# Sequence edits to a minibinder against a DUF3310 domain-containing protein

The target was a DUF3310 domain-containing protein, or one domain of it.

Target sequence: MSVDLVNNPPHYSAFGFESLELLEKVFNLMPEKNMIFYIGNALKYSIRSKFKGNEIQDLKKIEFYIKRCSKLISEDFKIFESKEIMCYLTKISEKDFKLFLLINDIIHFALNPSQRNYNAVENHIKKYIRERI

Starting minibinder sequence: MTKADKIYEEGKKLLKLARKKKFSEEEIIEFLWVSPDYLSDAENGPTKNAKEIEKKFLKFKKKFEN

In silico complex, binder last:
């Protein structure tokens, strides 16, 4: 591993950053740590969906992981904003505004897991699935 | 076309326009704080801040279209 750092950088994405960088920053700010596995997978499939070409299947996987968070919803709102995270999201928006909106909703839910923010993600996924049918 | 669909399309167009006119990264980030919330208020019901969000969105629209 250490020998290959010069020849093959650990990672880059089509958006100009390694997706793990964004995930780690989101995880550090999440108030409900029991959602990390589910949010991490939802974000992974969201970022990956640009490259696979099976958007409906990926949207259904995203929805599956988001629904696993439903028992962890809390009405203790703390509005948290991170310019650092928004810089990553801005790079996504350069390539795909639709994807930016979905990932933004998922992150808002991850950082403030209210019923409203859960519903926003679910409605978003359902709308995108409906648009593909 | 729903109100939310119109807001989505307008946000998409305004972002492209702002980049074409080479507005600063800071201005684009500030718009990207606002555009999703304006859309969400239309799709999921207004929050306490809905009027302020709408005002900010329309201000960006005017700025980017001029």
């Amino acid at each position: 591993m250490s020998v290959d750092l010069v020849n093959n950088p650990p990672h880059y994405s089509a958006f100009g950053f390694e997706s793990l960088e964004l995930l780690e920053k989101v995880f550090n700010l999440m108030p409900e740590k029991n959602m990390i596995f589910y949010i991490g997978n939802a974000l992974k499939y969201s970022i990956r969906s640009k490259f696979k070409g099976n958007e409906i299947q990926d949207l259904k996987k995203i929805e599956f992981y988001i629904k696993r968070c439903s028992k962890l919803i809390s009405e203790d709102f703390k509005i948290f904003e991170s310019k650092e995270i928004m810089c990553y999201l801005t790079k996504i928006s350069e390539k795909d505004f639709k994807l930016f909106l979905l990932i933004n909703d998922i992150i808002h839910f991850a950082l403030n897991p209210s019923q409203r923010n859960y519903n926003a993600v679910e409605n978003h996924i359902k709308k995108y699935i409906r648009e593909r049918i | 076309m729903t109100k939310a669909d119109k807001i989505y399309e307008e946000g998409k167009k305004l972002l492209k326009l702002a980049r074409k006119k080479k507005f600063s990264e800071e201005e684009i980030i500030e718009f990207l704080w606002v555009s999703p919330d304006y859309l969400s208020d239309a799709e999921n019901g207004p929050t306490k801040n809905a009027k302020e969000i709408e005002k900010k969105f329309l201000k960006f629209k005017k700025k980017f279209e001029n």

All structures and outcomes described here were computed, and none was measured.

## R19M

In the starting design, the first incumbent, R19 of the binder's first helix hydrogen-bonded to the backbone of target T90 and S93 and to the S93 side chain, and rested against E94. The predicted effect of R19M on binding was a large reduction. The variant could not be placed reliably on the target. Methionine retains much of arginine's length but lacks its hydrogen-bond donors, whose loss probably removed an anchor.

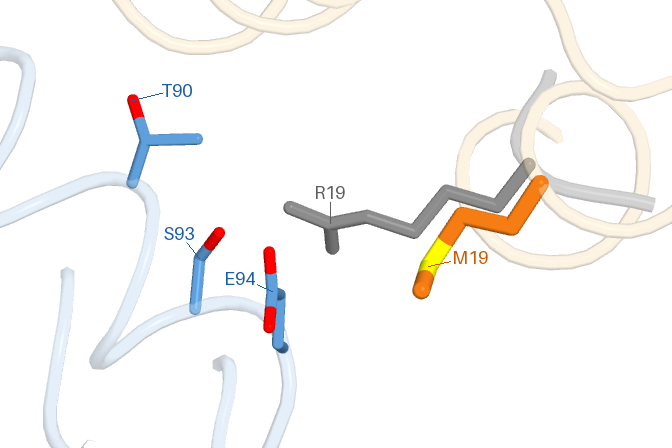
R19M overlaid on the incumbent's pose near target T90, S93 and E94, with the old side chain in gray, the new one in orange and target residues in blue. Dashes in these pictures mark polar contacts in a single prediction; the description keeps to bonds found in a majority of the models.

## L39T

L39, in the binder's second helix, lay against target L101. L39T appeared to compromise predicted binding severely. No dependable binding arrangement emerged. Threonine is shorter, more polar and less favorable in a helix than leucine, so it may have weakened both the hydrophobic contact and the helix presenting it.

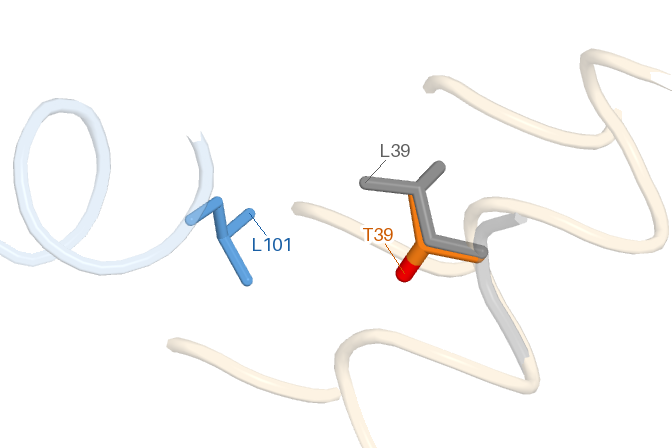
L39T beside target L101.

## R19K

R19K put lysine in place of the binder arginine that engaged target T90, S93 and E94. In terms of predicted binding, the variant was greatly impaired. Its position on the target was uncertain. Positive charge alone therefore seemed insufficient, perhaps because lysine's compact amine cannot span the separate acceptors reached by arginine's broad, flat guanidinium group.

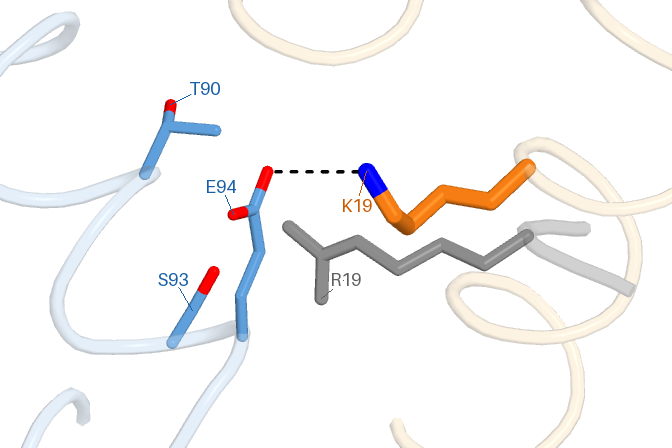
R19K with target T90, S93 and E94.

## R19T

R19T introduced a short polar side chain where the binder's arginine had hydrogen-bonded to target T90 and S93. Judged against the incumbent, the computed effect was a large reduction in binding. T19 made no persistent contact with the target. Binder L15 gained a contact with target S93, while binder I29 lost target T90. Threonine can donate a hydrogen bond, but it was presumably too short to do so here.

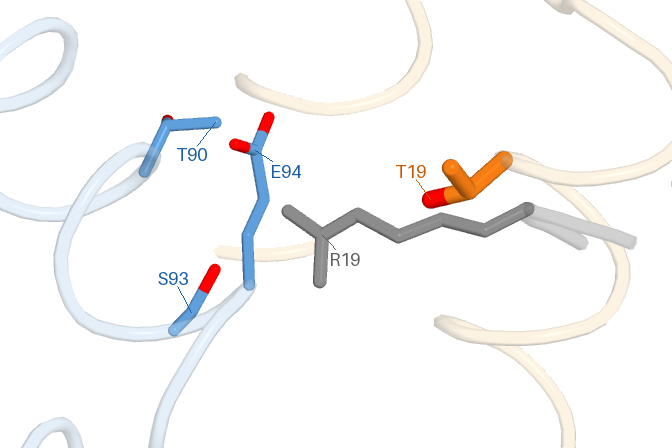
R19T with target T90, S93 and E94.

## R19L

R19L placed a branched hydrocarbon at the same binder position, where arginine had contacted target T90, S93 and E94. The edit appeared to compromise predicted binding, although less severely than the earlier replacements.

L19 still touched target E94 but formed no hydrogen bonds. Binder L15 and L32 came against target S93, while binder I29 and W33 lost target T90 and S82, respectively. Nonpolar packing may have compensated in part, but the series suggested that this site needed arginine's reach and hydrogen bonding together.

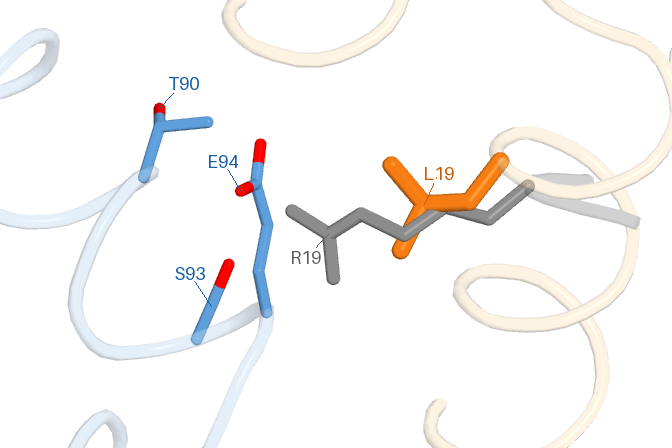
R19L with target T90, S93 and E94.

## S40R

S40, in the binder's second helix, donated or accepted a hydrogen bond with target R116. With S40R, modelled binding was greatly improved, and the variant became the incumbent.

R40 formed a salt bridge with target D105 and lay against target H108 and A120. The longer side chain probably succeeded by reaching an acidic partner inaccessible to serine while covering more surface along the way. These gains apparently outweighed the lost hydrogen bond and the nearby positive charge of target R116.

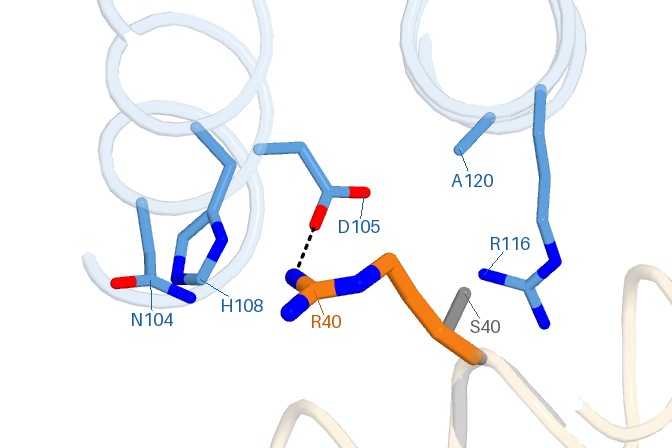
S40R among target N104, D105, H108, R116 and A120.

## L32F and D41Y

L32F and D41Y together introduced aromatic rings into the binder's second helix. L32 had been seated against target T90 and F100, and D41 had formed a salt bridge with target R116. Their predicted effect was a large reduction in binding. The complex had no reliable arrangement. Phenylalanine may have crowded a space suited to leucine, and tyrosine removed a complementary charge, but the two effects could not be separated.

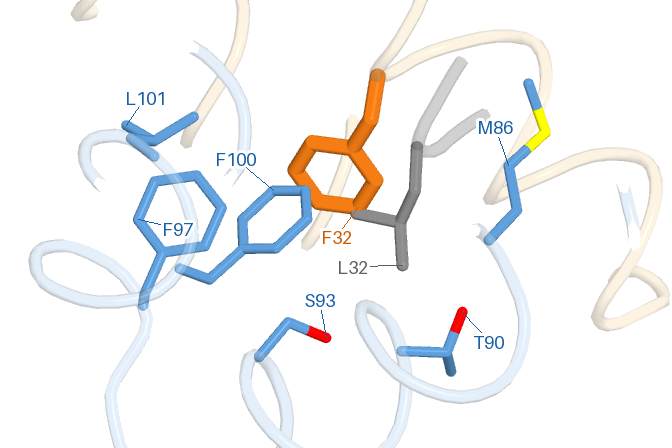
L32F among target M86, T90, S93, F97, F100 and L101.

## L15R

L15, in the binder's first helix, rested on the ring of target F97. L15R appeared to compromise computed binding heavily. The binder was no longer positioned with confidence. Although arginine can stack on aromatic rings, a long, charged side chain was probably a poor substitute for compact hydrophobic packing at this site.

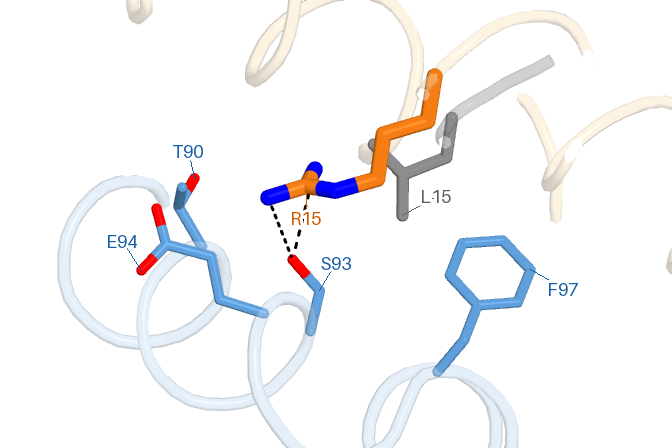
L15R near target T90, S93, E94 and F97.

## D5A

D5, near the start of the binder's first helix, formed a salt bridge with target K127. Predicted binding of the D5A variant was essentially unchanged, and the incumbent was retained. A5 had no lasting target contact. The salt bridge thus seemed dispensable, as exposed ion pairs often are when water can solvate both partners.

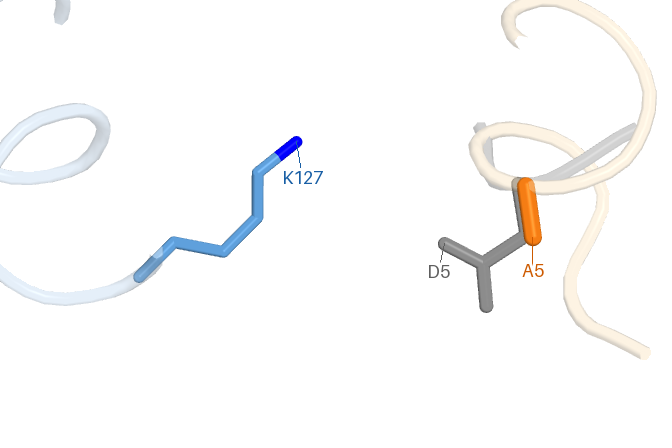
D5A with target K127.

## W33H

W33, in the binder's second helix, spread across target E81, S82 and M86. The effect of W33H, relative to the incumbent, was a large reduction in predicted binding. H33 retained target E81 and M86 but lost S82. The smaller, more polar imidazole probably could not replace the broad surface of tryptophan's indole, even while touching much of the same patch.

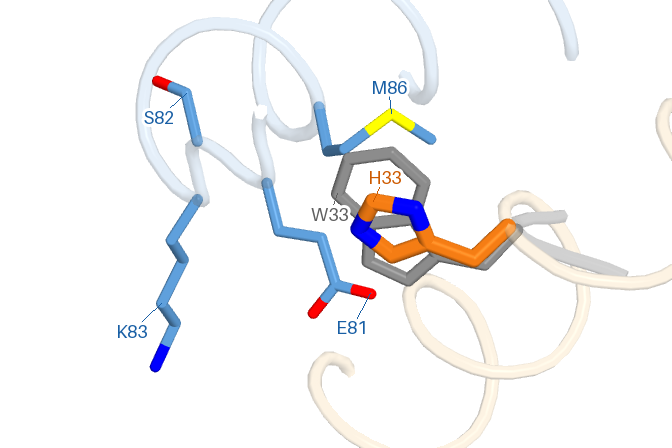
W33H beside target E81, S82, K83 and M86.

## G11I and R40M

This variant combined G11I and R40M. G11, in the binder's first helix, only grazed target F97, whereas binder R40 paired with target D105 and contacted H108 and A120. The edits appeared to compromise predicted binding severely. No trustworthy pose was obtained. Methionine could not preserve the salt bridge, and isoleucine may have been too bulky for the glycine site, so either edit could have been responsible.

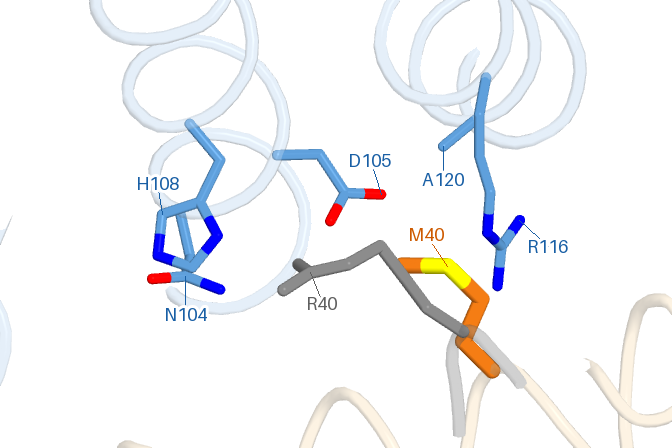
R40M among target N104, D105, H108, R116 and A120.

## E25K and I28V

E25K reversed a charge and I28V shortened a side chain, both in the binder's second helix. E25 had no consistent target contact, and I28 only brushed target T90. In the prediction, binding was greatly impaired. The binder's placement became uncertain, which such sparse contacts did not explain. Altered electrostatics or packing within the binder was possible, but neither edit was tested alone.

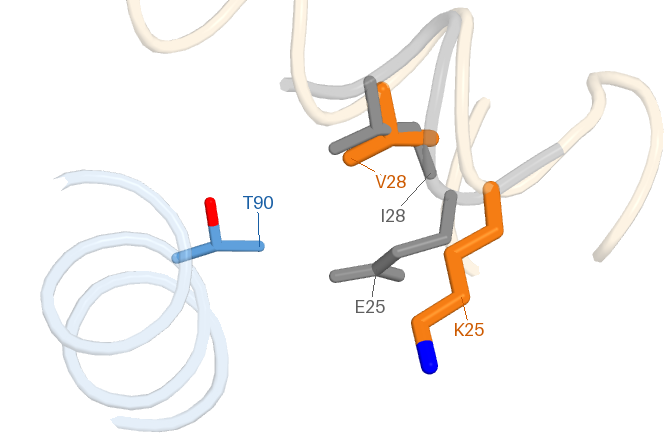
E25K and I28V overlaid on the incumbent's pose, with target T90.

## P36S

P36, within the binder's second helix, lay against target F100, L101 and N104. The computed effect of P36S on binding was roughly neutral, and the edit was not kept.

S36 retained target F100 and hydrogen-bonded to N104. Binder I29, L32 and W33 picked up contacts with target C87, S93 and K83, respectively. Further along, binder R40 lost target A120, binder N44 lost its hydrogen bond to target N123, and binder T47 lost target R116. Gains at one end of the interface may have offset losses at the other.

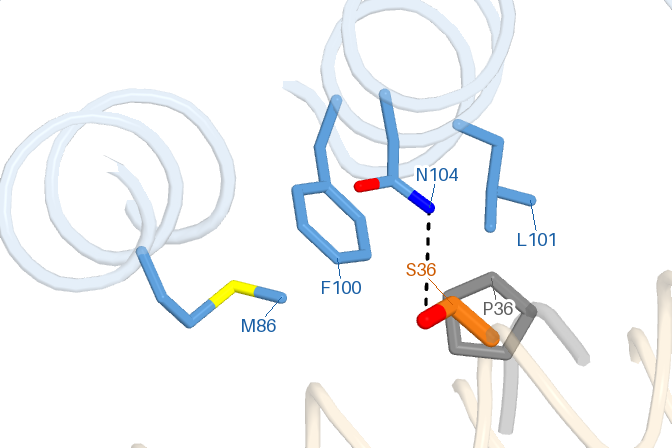
P36S near target M86, F100, L101 and N104.

## P36A and E52K

P36A replaced the binder proline that touched target F100, L101 and N104, while E52K reversed a charge in the binder's third helix that had no stable target contact. Together they appeared to boost predicted binding, and both were carried into the new incumbent.

A36 contacted only target F100, and K52 remained without a steady partner on the target. Binder I29 gained target C87, and binder L32 gained target S93 and F97. Alanine favors helices more than proline or serine does and may have let the second helix settle more closely. An indirect contribution from K52 could not be excluded, so the gain belonged to the pair.

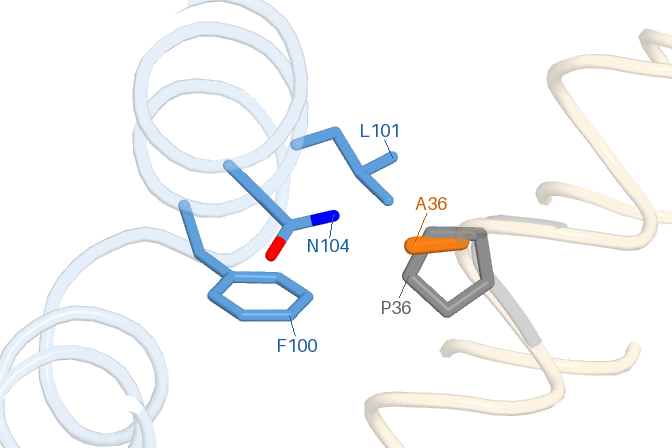
P36A beside target F100, L101 and N104.

## G45I

G45, in the loop after the binder's second helix, hydrogen-bonded through its backbone to target R116. Modelled binding of the G45I variant was greatly impaired.

The backbone bond survived, but contacts shifted elsewhere. Binder E43 gained a backbone hydrogen bond with target N123 yet approached the like charge of target D105. Binder R19 lost its bond to the backbone of target T90, and binder I29 and W33 lost target C87 and E81, respectively. Glycine permits turns that isoleucine disfavors, so a strained loop may have displaced the binder.

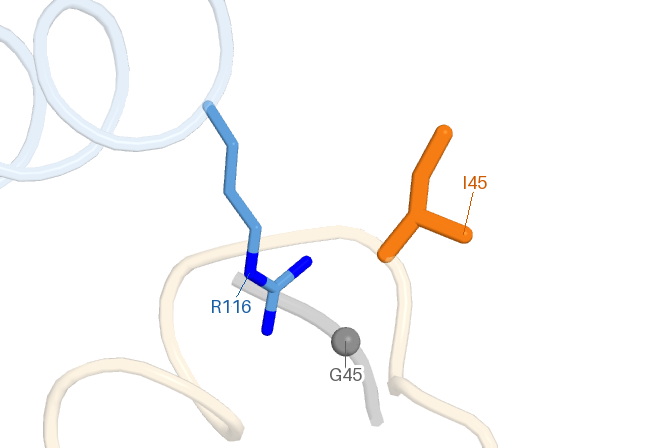
G45I with target R116.

## W33V and R40Q

W33V and R40Q shortened two side chains of the binder's second helix. In the incumbent, W33 covered target E81, S82, K83 and M86, while R40 paired with target D105 and contacted H108 and A120. The predicted effect on binding was a large reduction.

V33 retained only target M86, and Q40 made merely glancing contact with target D105, R116, N117 and A120. Binder A36 also lost target F100, and binder T47 lost target R116. Reduced surface coverage and the missing salt bridge were both plausible causes, consistent with earlier variants, although their shares were unresolved.

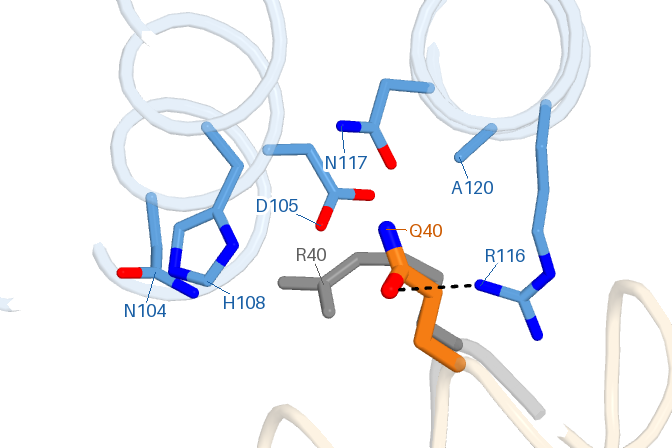
R40Q among target N104, D105, H108, R116, N117 and A120.

## The resulting design and the target's preferences

The best design overall carried P36A, S40R and E52K. It had a confidently modelled interface and was predicted to bind far better than the starting design.

Final sequence: MTKADKIYEEGKKLLKLARKKKFSEEEIIEFLWVSADYLRDAENGPTKNAKKIEKKFLKFKKKFEN

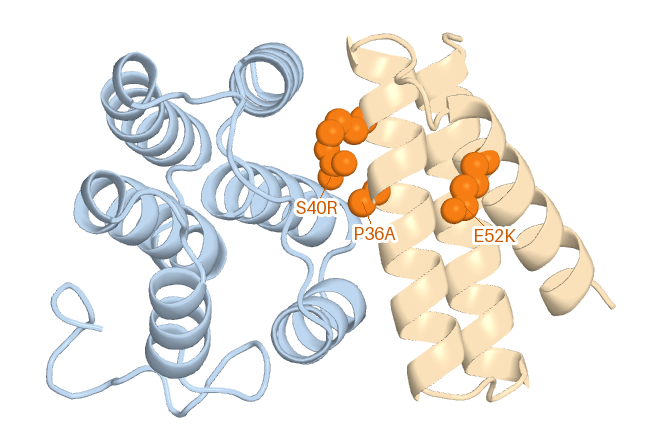
The whole final complex, with the target in pale blue, the binder in pale orange and side chains that differ from the start as orange spheres.

The predictions favored a hydrophobic center with arginines on either side. Binder L15, L32 and L39 covered the target surface around F97, F100 and L101, and the broad ring of binder W33 extended coverage to target E81–K83 and M86. Binder position 19 favored arginine for hydrogen bonding to target T90 and S93, and position 40 favored it for reaching target D105. Position 36 accommodated small residues, with alanine preferred in combination with K52, while the loop favored glycine at position 45. The salt bridge from binder D5 appeared optional.

The predictions argued against replacing either arginine, putting charge at position 15, shrinking the side chains at 33 or 39, or adding a branched residue at 45. They also disfavored the pairs L32F with D41Y, G11I with R40M, and E25K with I28V, without establishing which member of each did the harm.